The starting design is a 65-residue helical minibinder against a GIY-YIG nuclease family protein from Chloroflexota. Every structure and binding effect described here is computed, and none has been measured.

Target sequence: MPNFTPVHLGKWEPLFTDLVNGEGSELTEEGTWMLGDKPGLVCVFEDSEALYVEASTNIAKTLQCYIKGGAECDFRTLVGVIEMGASLKNAASRAKSGPLAQRISRRVEKFRYRVVPAPAKSLSQLADAFNVVADTRYAGPSAMANRALDALPQ

Starting binder sequence: MTIKEELKKLLKEYPPKNGIDAKQTDAILDFYFPDEEIDEEDIPMFEYIMKMIIETIEEIRKRNQ

This is the structural model for those sequences.
Amino acid sequence: MPNFTPVHLGKWEPLFTDLVNGEGSELTEEGTWMLGDKPGLVCVFEDSEALYVEASTNIAKTLQCYIKGGAECDFRTLVGVIEMGASLKNAASRAKSGPLAQRISRRVEKFRYRVVPAPAKSLSQLADAFNVVADTRYAGPSAMANRALDALPQ
Amino acid sequence: MTIKEELKKLLKEYPPKNGIDAKQTDAILDFYFPDEEIDEEDIPMFEYIMKMIIETIEEIRKRNQ
């Protein structure tokens, strides 16, 4: 992505800046225990690259899903597809347990995260906007174009 | 009015160029913008976001020819 300023996010620019800047936290279950049952946005990083922004009704539970796995954890499915080369079907069905899930967990251990609490209304629309602005590896426009638009339902 | 309806109107006036047809435009809208209402104050932000998506995809398709 060319450099562009997040000024076009309007009132949401400070939230974006808080979410994507900084060193972040290690993705550990103990660290999530301090977060409480808050809605908000989660951003996952590798080094300085934003991988994924997700809207969450419960930030702690979303991060625990990233770490431990779960049926509702689209992030682990994306890790399986993008980082491990699995088909979407295999990644979706095998992200919870077994050899692929173990490989996903080892990969995820290298990631860091940041969170910003925010009211629940419109969070998924904001997460989508933030994935675009940061051109995240998993859900940004570059990823969309490279995974071929023809693969999406019509 | 939903964000999809607003963005569809925008794209009729300013259609994408180079390698993005109407089917692909609908897929982008469905992927990034679920069928939800938005606050009117956020409409300019989402119009900018859609422009960014289109321009990014056009640029990548041009490189990969």

The binder's third helix supplies most of the interface. Its Met45, Tyr48, Ile49 and Met52 cover a largely nonpolar target surface that includes Phe4, Leu9, Trp12, Ala129 and Val132. Nearby, binder Glu41 forms a salt bridge with target Lys11, while Phe31 and Tyr32 of the binder's second helix lean against target Met144. Each design below makes substitutions in the working design, meaning the best binder so far.

The first design is Ile28Phe+Ile53Ser. Binder Ile28, in helix 2, grazes target Met144, and Ile53, in helix 3, rests on target Val132. Predicted association is strongly disfavored relative to the start, and no reliable bound arrangement emerges. Serine may leave a nonpolar patch uncovered, or phenylalanine may crowd its neighbors, but the two effects cannot be separated.

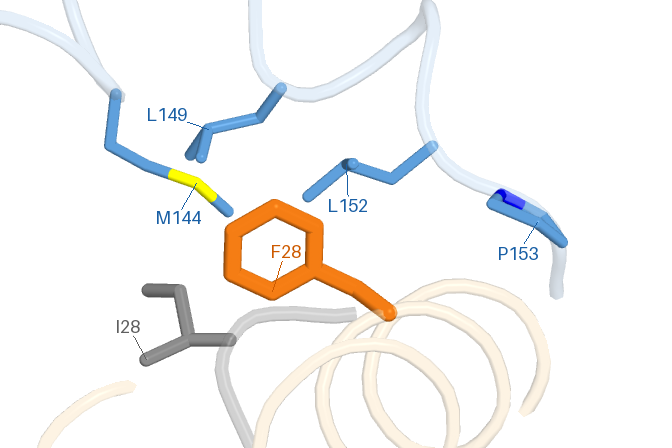
Ile28Phe is laid onto the earlier pose, with the old side chain gray, the new one orange, and target Met144, Leu149, Leu152 and Pro153 blue. Throughout, dashed lines are the polar contacts of just the one model drawn; some don't hold up in repeat predictions, and the text doesn't count them.

Phe31Val+Thr56Tyr shrinks the helix 2 residue lying against target Met144 and enlarges a helix 3 residue touching target Pro141 and Ser142. Binding is expected to fall far below that of the starting design. Again the binder cannot be placed with confidence, perhaps because one ring is lost, the other lacks room, or both.

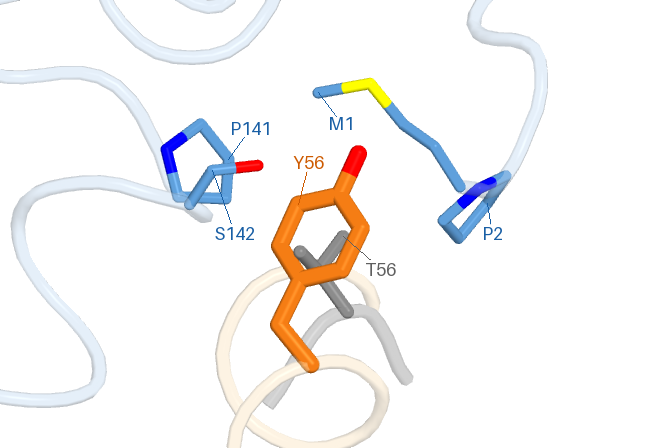
Thr56Tyr is shown with target Met1, Pro2, Pro141 and Ser142.

Ile49Met changes a residue in the middle of helix 3 that contacts target Ala129 and Val132. The binder is predicted to be far tighter, and this becomes the working design. Methionine keeps both contacts and also reaches target Phe4 and Asp128, so its longer, unbranched chain probably fills the space better. The whole binder shifts as well: its Phe31 leaves target Met144 for Arg147 and Ala148, and its Ile28 meets target Ala148.

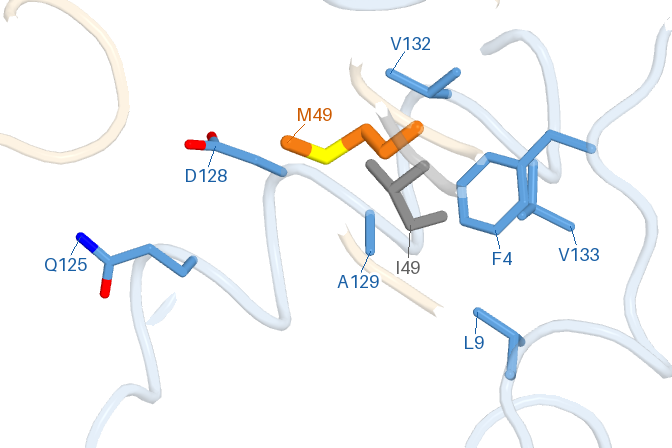
Ile49Met is shown among target residues including Phe4, Asp128, Ala129 and Val132.

Asp39Thr+Glu55Gln removes two negative charges. Binder Asp39, in a loop, forms a salt bridge with target Lys121, and Glu55 in helix 3 brushes target Pro2. Predicted association is on par with the working design, which is kept. The salt bridge disappears while Gln55 settles against target Pro2. These changes may offset each other, or each may matter little.

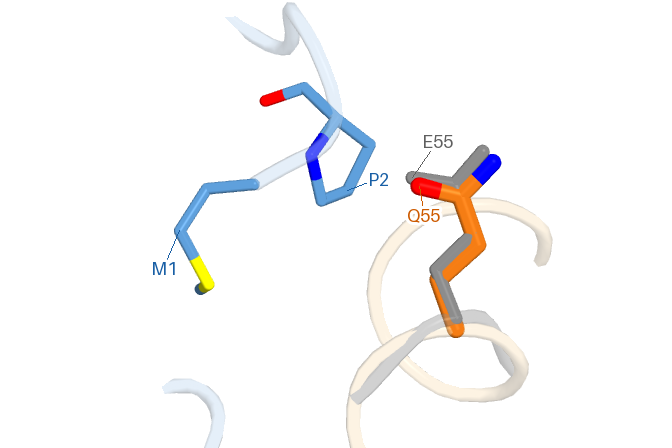
Glu55Gln is shown beside target Met1 and Pro2.

Glu37Ser alters a loop residue whose backbone hydrogen-bonds to target Ser122. Binding is expected to stay level, and the substitution is not kept. Serine makes the same bond, which suggests that the side chain contributes little here.

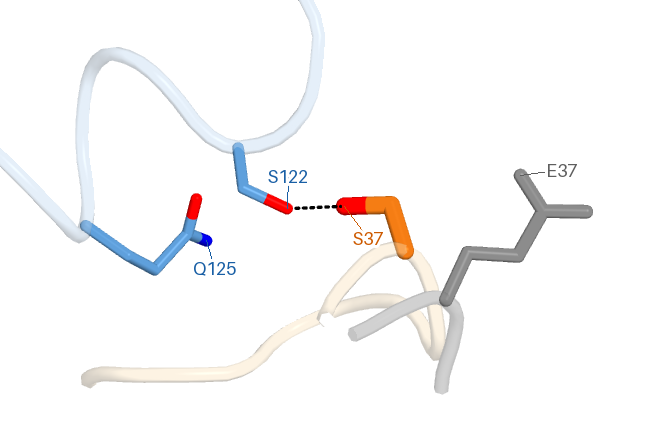
Glu37Ser is shown with target Ser122 and Gln125.

Phe33Met replaces a loop residue whose ring lies against target Gln125. The binder is predicted to be looser, so Phe33 stays. Methionine only skims that glutamine, and a flexible chain probably stands in poorly for the broad, flat ring.

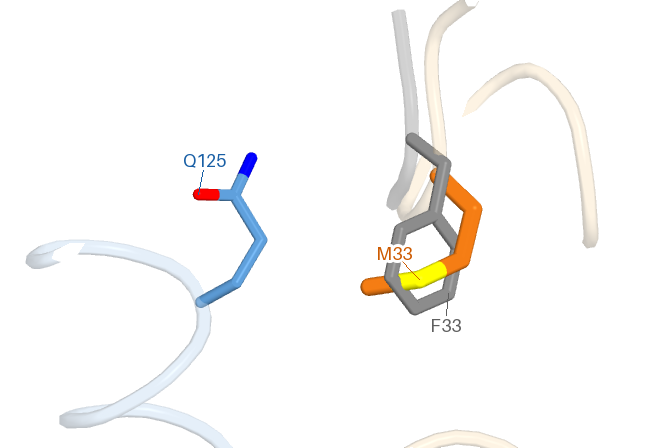
Phe33Met is shown next to target Gln125.

Ile3Ser falls in helix 1, at a position with no lasting target contact. Predicted association is favored over the working design, and the substitution is carried forward. Serine makes no lasting contact either. Elsewhere, binder Ile28 replaces Gln24 against target Leu152, and binder Ile60 meets target Leu149. The same shifts accompany Asp39Thr+Glu55Gln without benefit, so the contacts do not explain this gain.

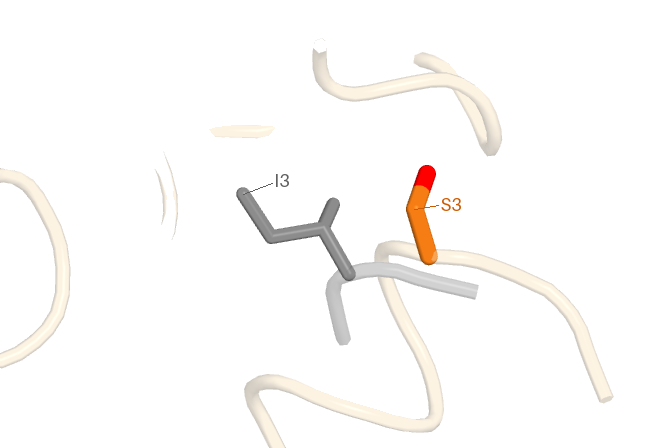
Ile3Ser is shown with no target residue near enough to draw.

Gln24Glu+Tyr32Phe changes two helix 2 residues. Binder Gln24 lightly touches target Leu152. Binder Tyr32 sits against target Met144 and Ala148 and hydrogen-bonds to that methionine's backbone. Binding is expected to increase, and both substitutions join the working design. Phe32 loses the hydroxyl's bond but keeps the ring contacts and a backbone hydrogen bond to target Gln125. Glu24 remains peripheral, and binder Ile60 and Arg61 leave target Leu149. The hydroxyl thus seems dispensable, though neither substitution can be credited alone.

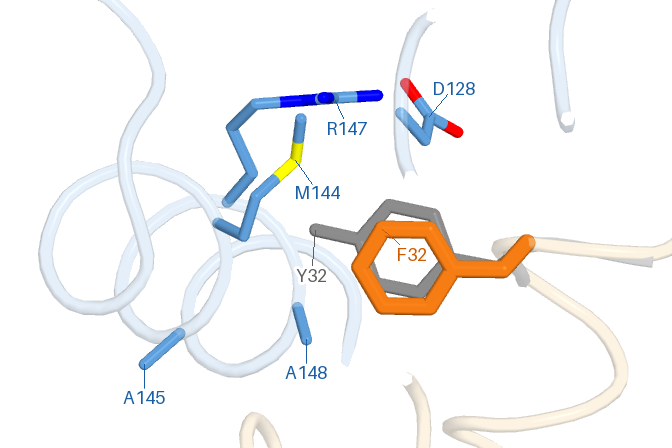
Tyr32Phe is shown with target Asp128, Met144, Ala145, Arg147 and Ala148.

Asp42Tyr replaces a residue early in helix 3 that hydrogen-bonds to target Trp12. The binder is predicted to be looser, and Asp42 is retained. Tyrosine lies against target Trp12 and Ser122, but the hydrogen bond is gone and binder Ile28 loses target Ala148. A small acceptor for the tryptophan's ring NH apparently serves better than added bulk.

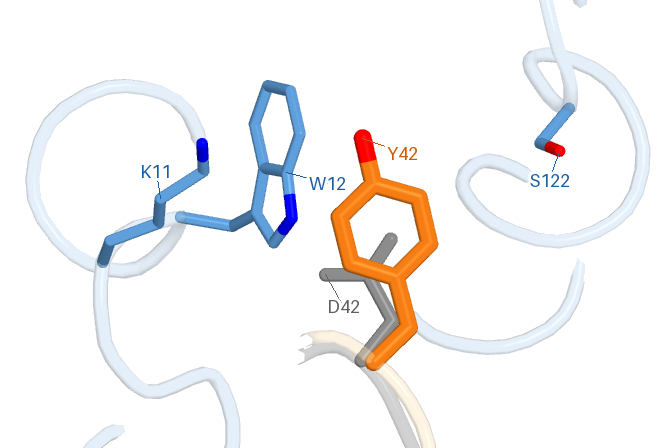
Asp42Tyr is shown with target Lys11, Trp12 and Ser122.

Met45Gln changes a helix 3 residue nestled among target Phe4, Leu9, Trp12, Leu126 and Ala129. Predicted association is strongly disfavored, and the substitution is dropped. There is no dependable model of the new contacts. Glutamine is close to methionine in size, so the likely cost is burying a polar amide in a hydrophobic pocket.

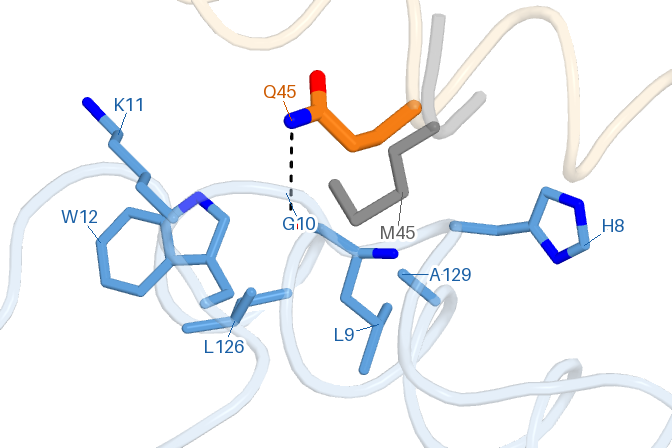
Met45Gln is shown among target residues including Leu9, Trp12, Leu126 and Ala129.

Ile53Val trims one carbon from a helix 3 residue touching target Val132 and Met144. Binding is expected to stay level, and the working design keeps isoleucine. Valine retains only the contact with target Met144, suggesting that this position has some slack for a smaller nonpolar side chain.

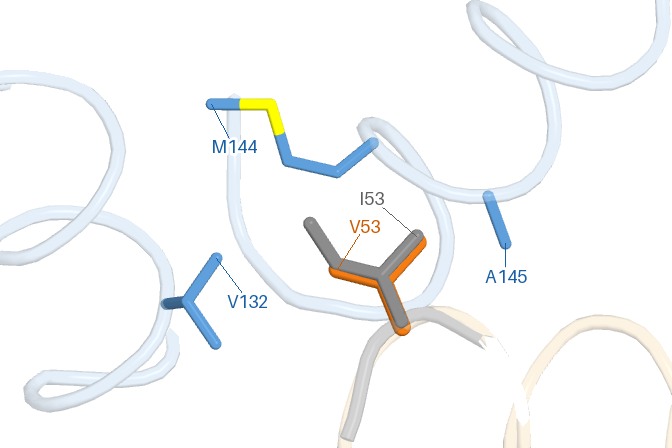
Ile53Val is shown with target Val132, Met144 and Ala145.

Met49Pro replaces the methionine spanning target Phe4, Asp128, Ala129 and Val132. The binder is predicted to be far looser and has no convincing placement, so Met49 stays. Proline lacks both methionine's reach and the backbone NH that a helix needs, and it probably distorts the main binding helix.

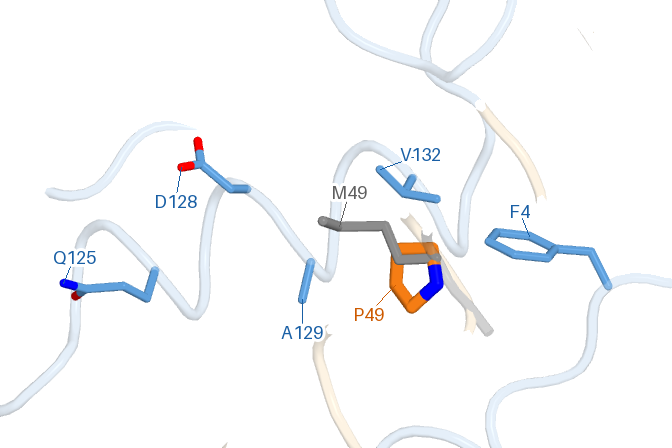
Met49Pro is shown with target Phe4, Gln125, Asp128, Ala129 and Val132.

Phe31Val+Met49Ile returns that same methionine to isoleucine and removes the ring lying on target Arg147, Ala148 and Ala151. Predicted association is disfavored, and the pair is set aside. Val31 touches only target Arg147, Ile49 only target Ala129 and Val132, and binder Met45 loses target Phe4. The result fits the earlier preference for Met49, although valine may share the cost.

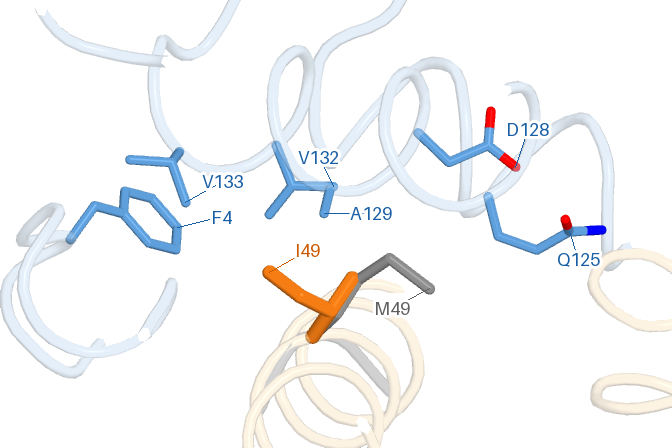
Met49Ile is shown among target residues including Phe4, Asp128, Ala129 and Val132.

Phe31Ile changes only the ring facing target Arg147, Ala148 and Ala151. Binding is expected to match the working design, which remains in place. Isoleucine contacts target Ala148, Ala151 and Leu152, while binder Phe32 picks up target Arg147. An aromatic ring therefore seems optional at position 31 when another sizeable nonpolar group covers this helix.

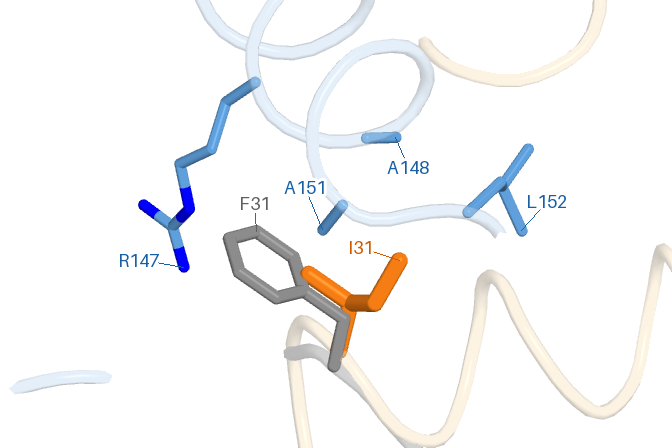
Phe31Ile is shown with target Arg147, Ala148, Ala151 and Leu152.

In Ala27Gly+Ile57Trp, the original alanine in helix 2 just reaches target Leu152, and the isoleucine in helix 3 rests on target Ala145 and Leu149. The binder is predicted to be far looser, and neither substitution is kept. Gly27 has no lasting contact, and Trp57 meets target Ala145 and Ala148. Despite some new contacts elsewhere, binder Ile28 and Phe31 both lose target Ala148, and Phe31 also loses target Arg147. The bulky tryptophan may displace helix 2, glycine may destabilize it, or both.

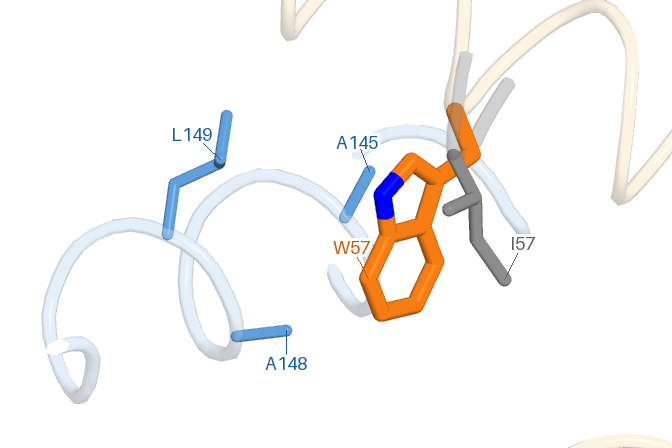
Ile57Trp is shown with target Ala145, Ala148 and Leu149.

Tyr48Phe removes the hydroxyl from a helix 3 ring that contacts target Phe4 and His8. Predicted association is on par with the working design, so tyrosine stays. Phenylalanine keeps both contacts, implying that the ring does the work.

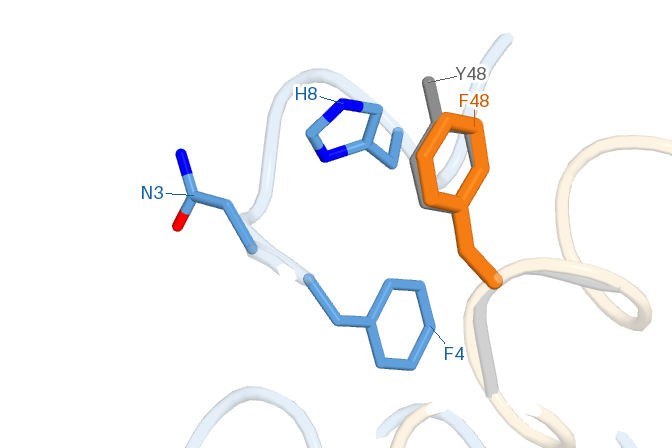
Tyr48Phe is shown with target Asn3, Phe4 and His8.

The best design overall carries Ile3Ser+Gln24Glu+Tyr32Phe+Ile49Met. It is predicted to bind far better than the start, and its interface is modelled with confidence.

Final binder sequence: MTSKEELKKLLKEYPPKNGIDAKETDAILDFFFPDEEIDEEDIPMFEYMMKMIIETIEEIRKRNQ

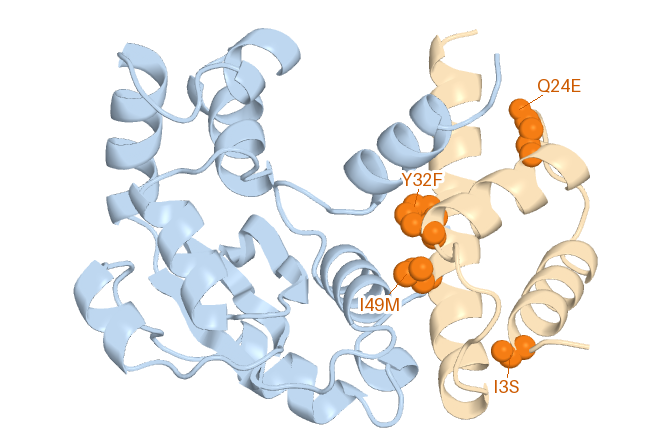
The whole final complex shows the target in pale blue and the binder in pale orange, with side chains that differ from the start as orange spheres.

Against this target, the predictions favor an intact third helix bearing long, flexible, nonpolar side chains at binder positions 45 and 49. Met45 fills the target pocket around Leu9 and Trp12, and Met49 stretches from target Phe4 to Val132. Around them, the favored binder has a small hydrogen-bond acceptor at 42 for target Trp12, a ring at 33 against target Gln125, and nonpolar groups at 28, 31, 32 and 57 along the target stretch from Met144 to Leu152. Serine at binder position 3 is also favored, for reasons that remain unclear, while isoleucine at 31, phenylalanine at 48 and valine at 53 are each tolerated.

The predictions argue against a polar amide at binder position 45, proline at 49, tyrosine at 42 and methionine at 33. They also disfavor the designs that place large aromatics at 28, 56 or 57, although each of those carries a second substitution that could be responsible.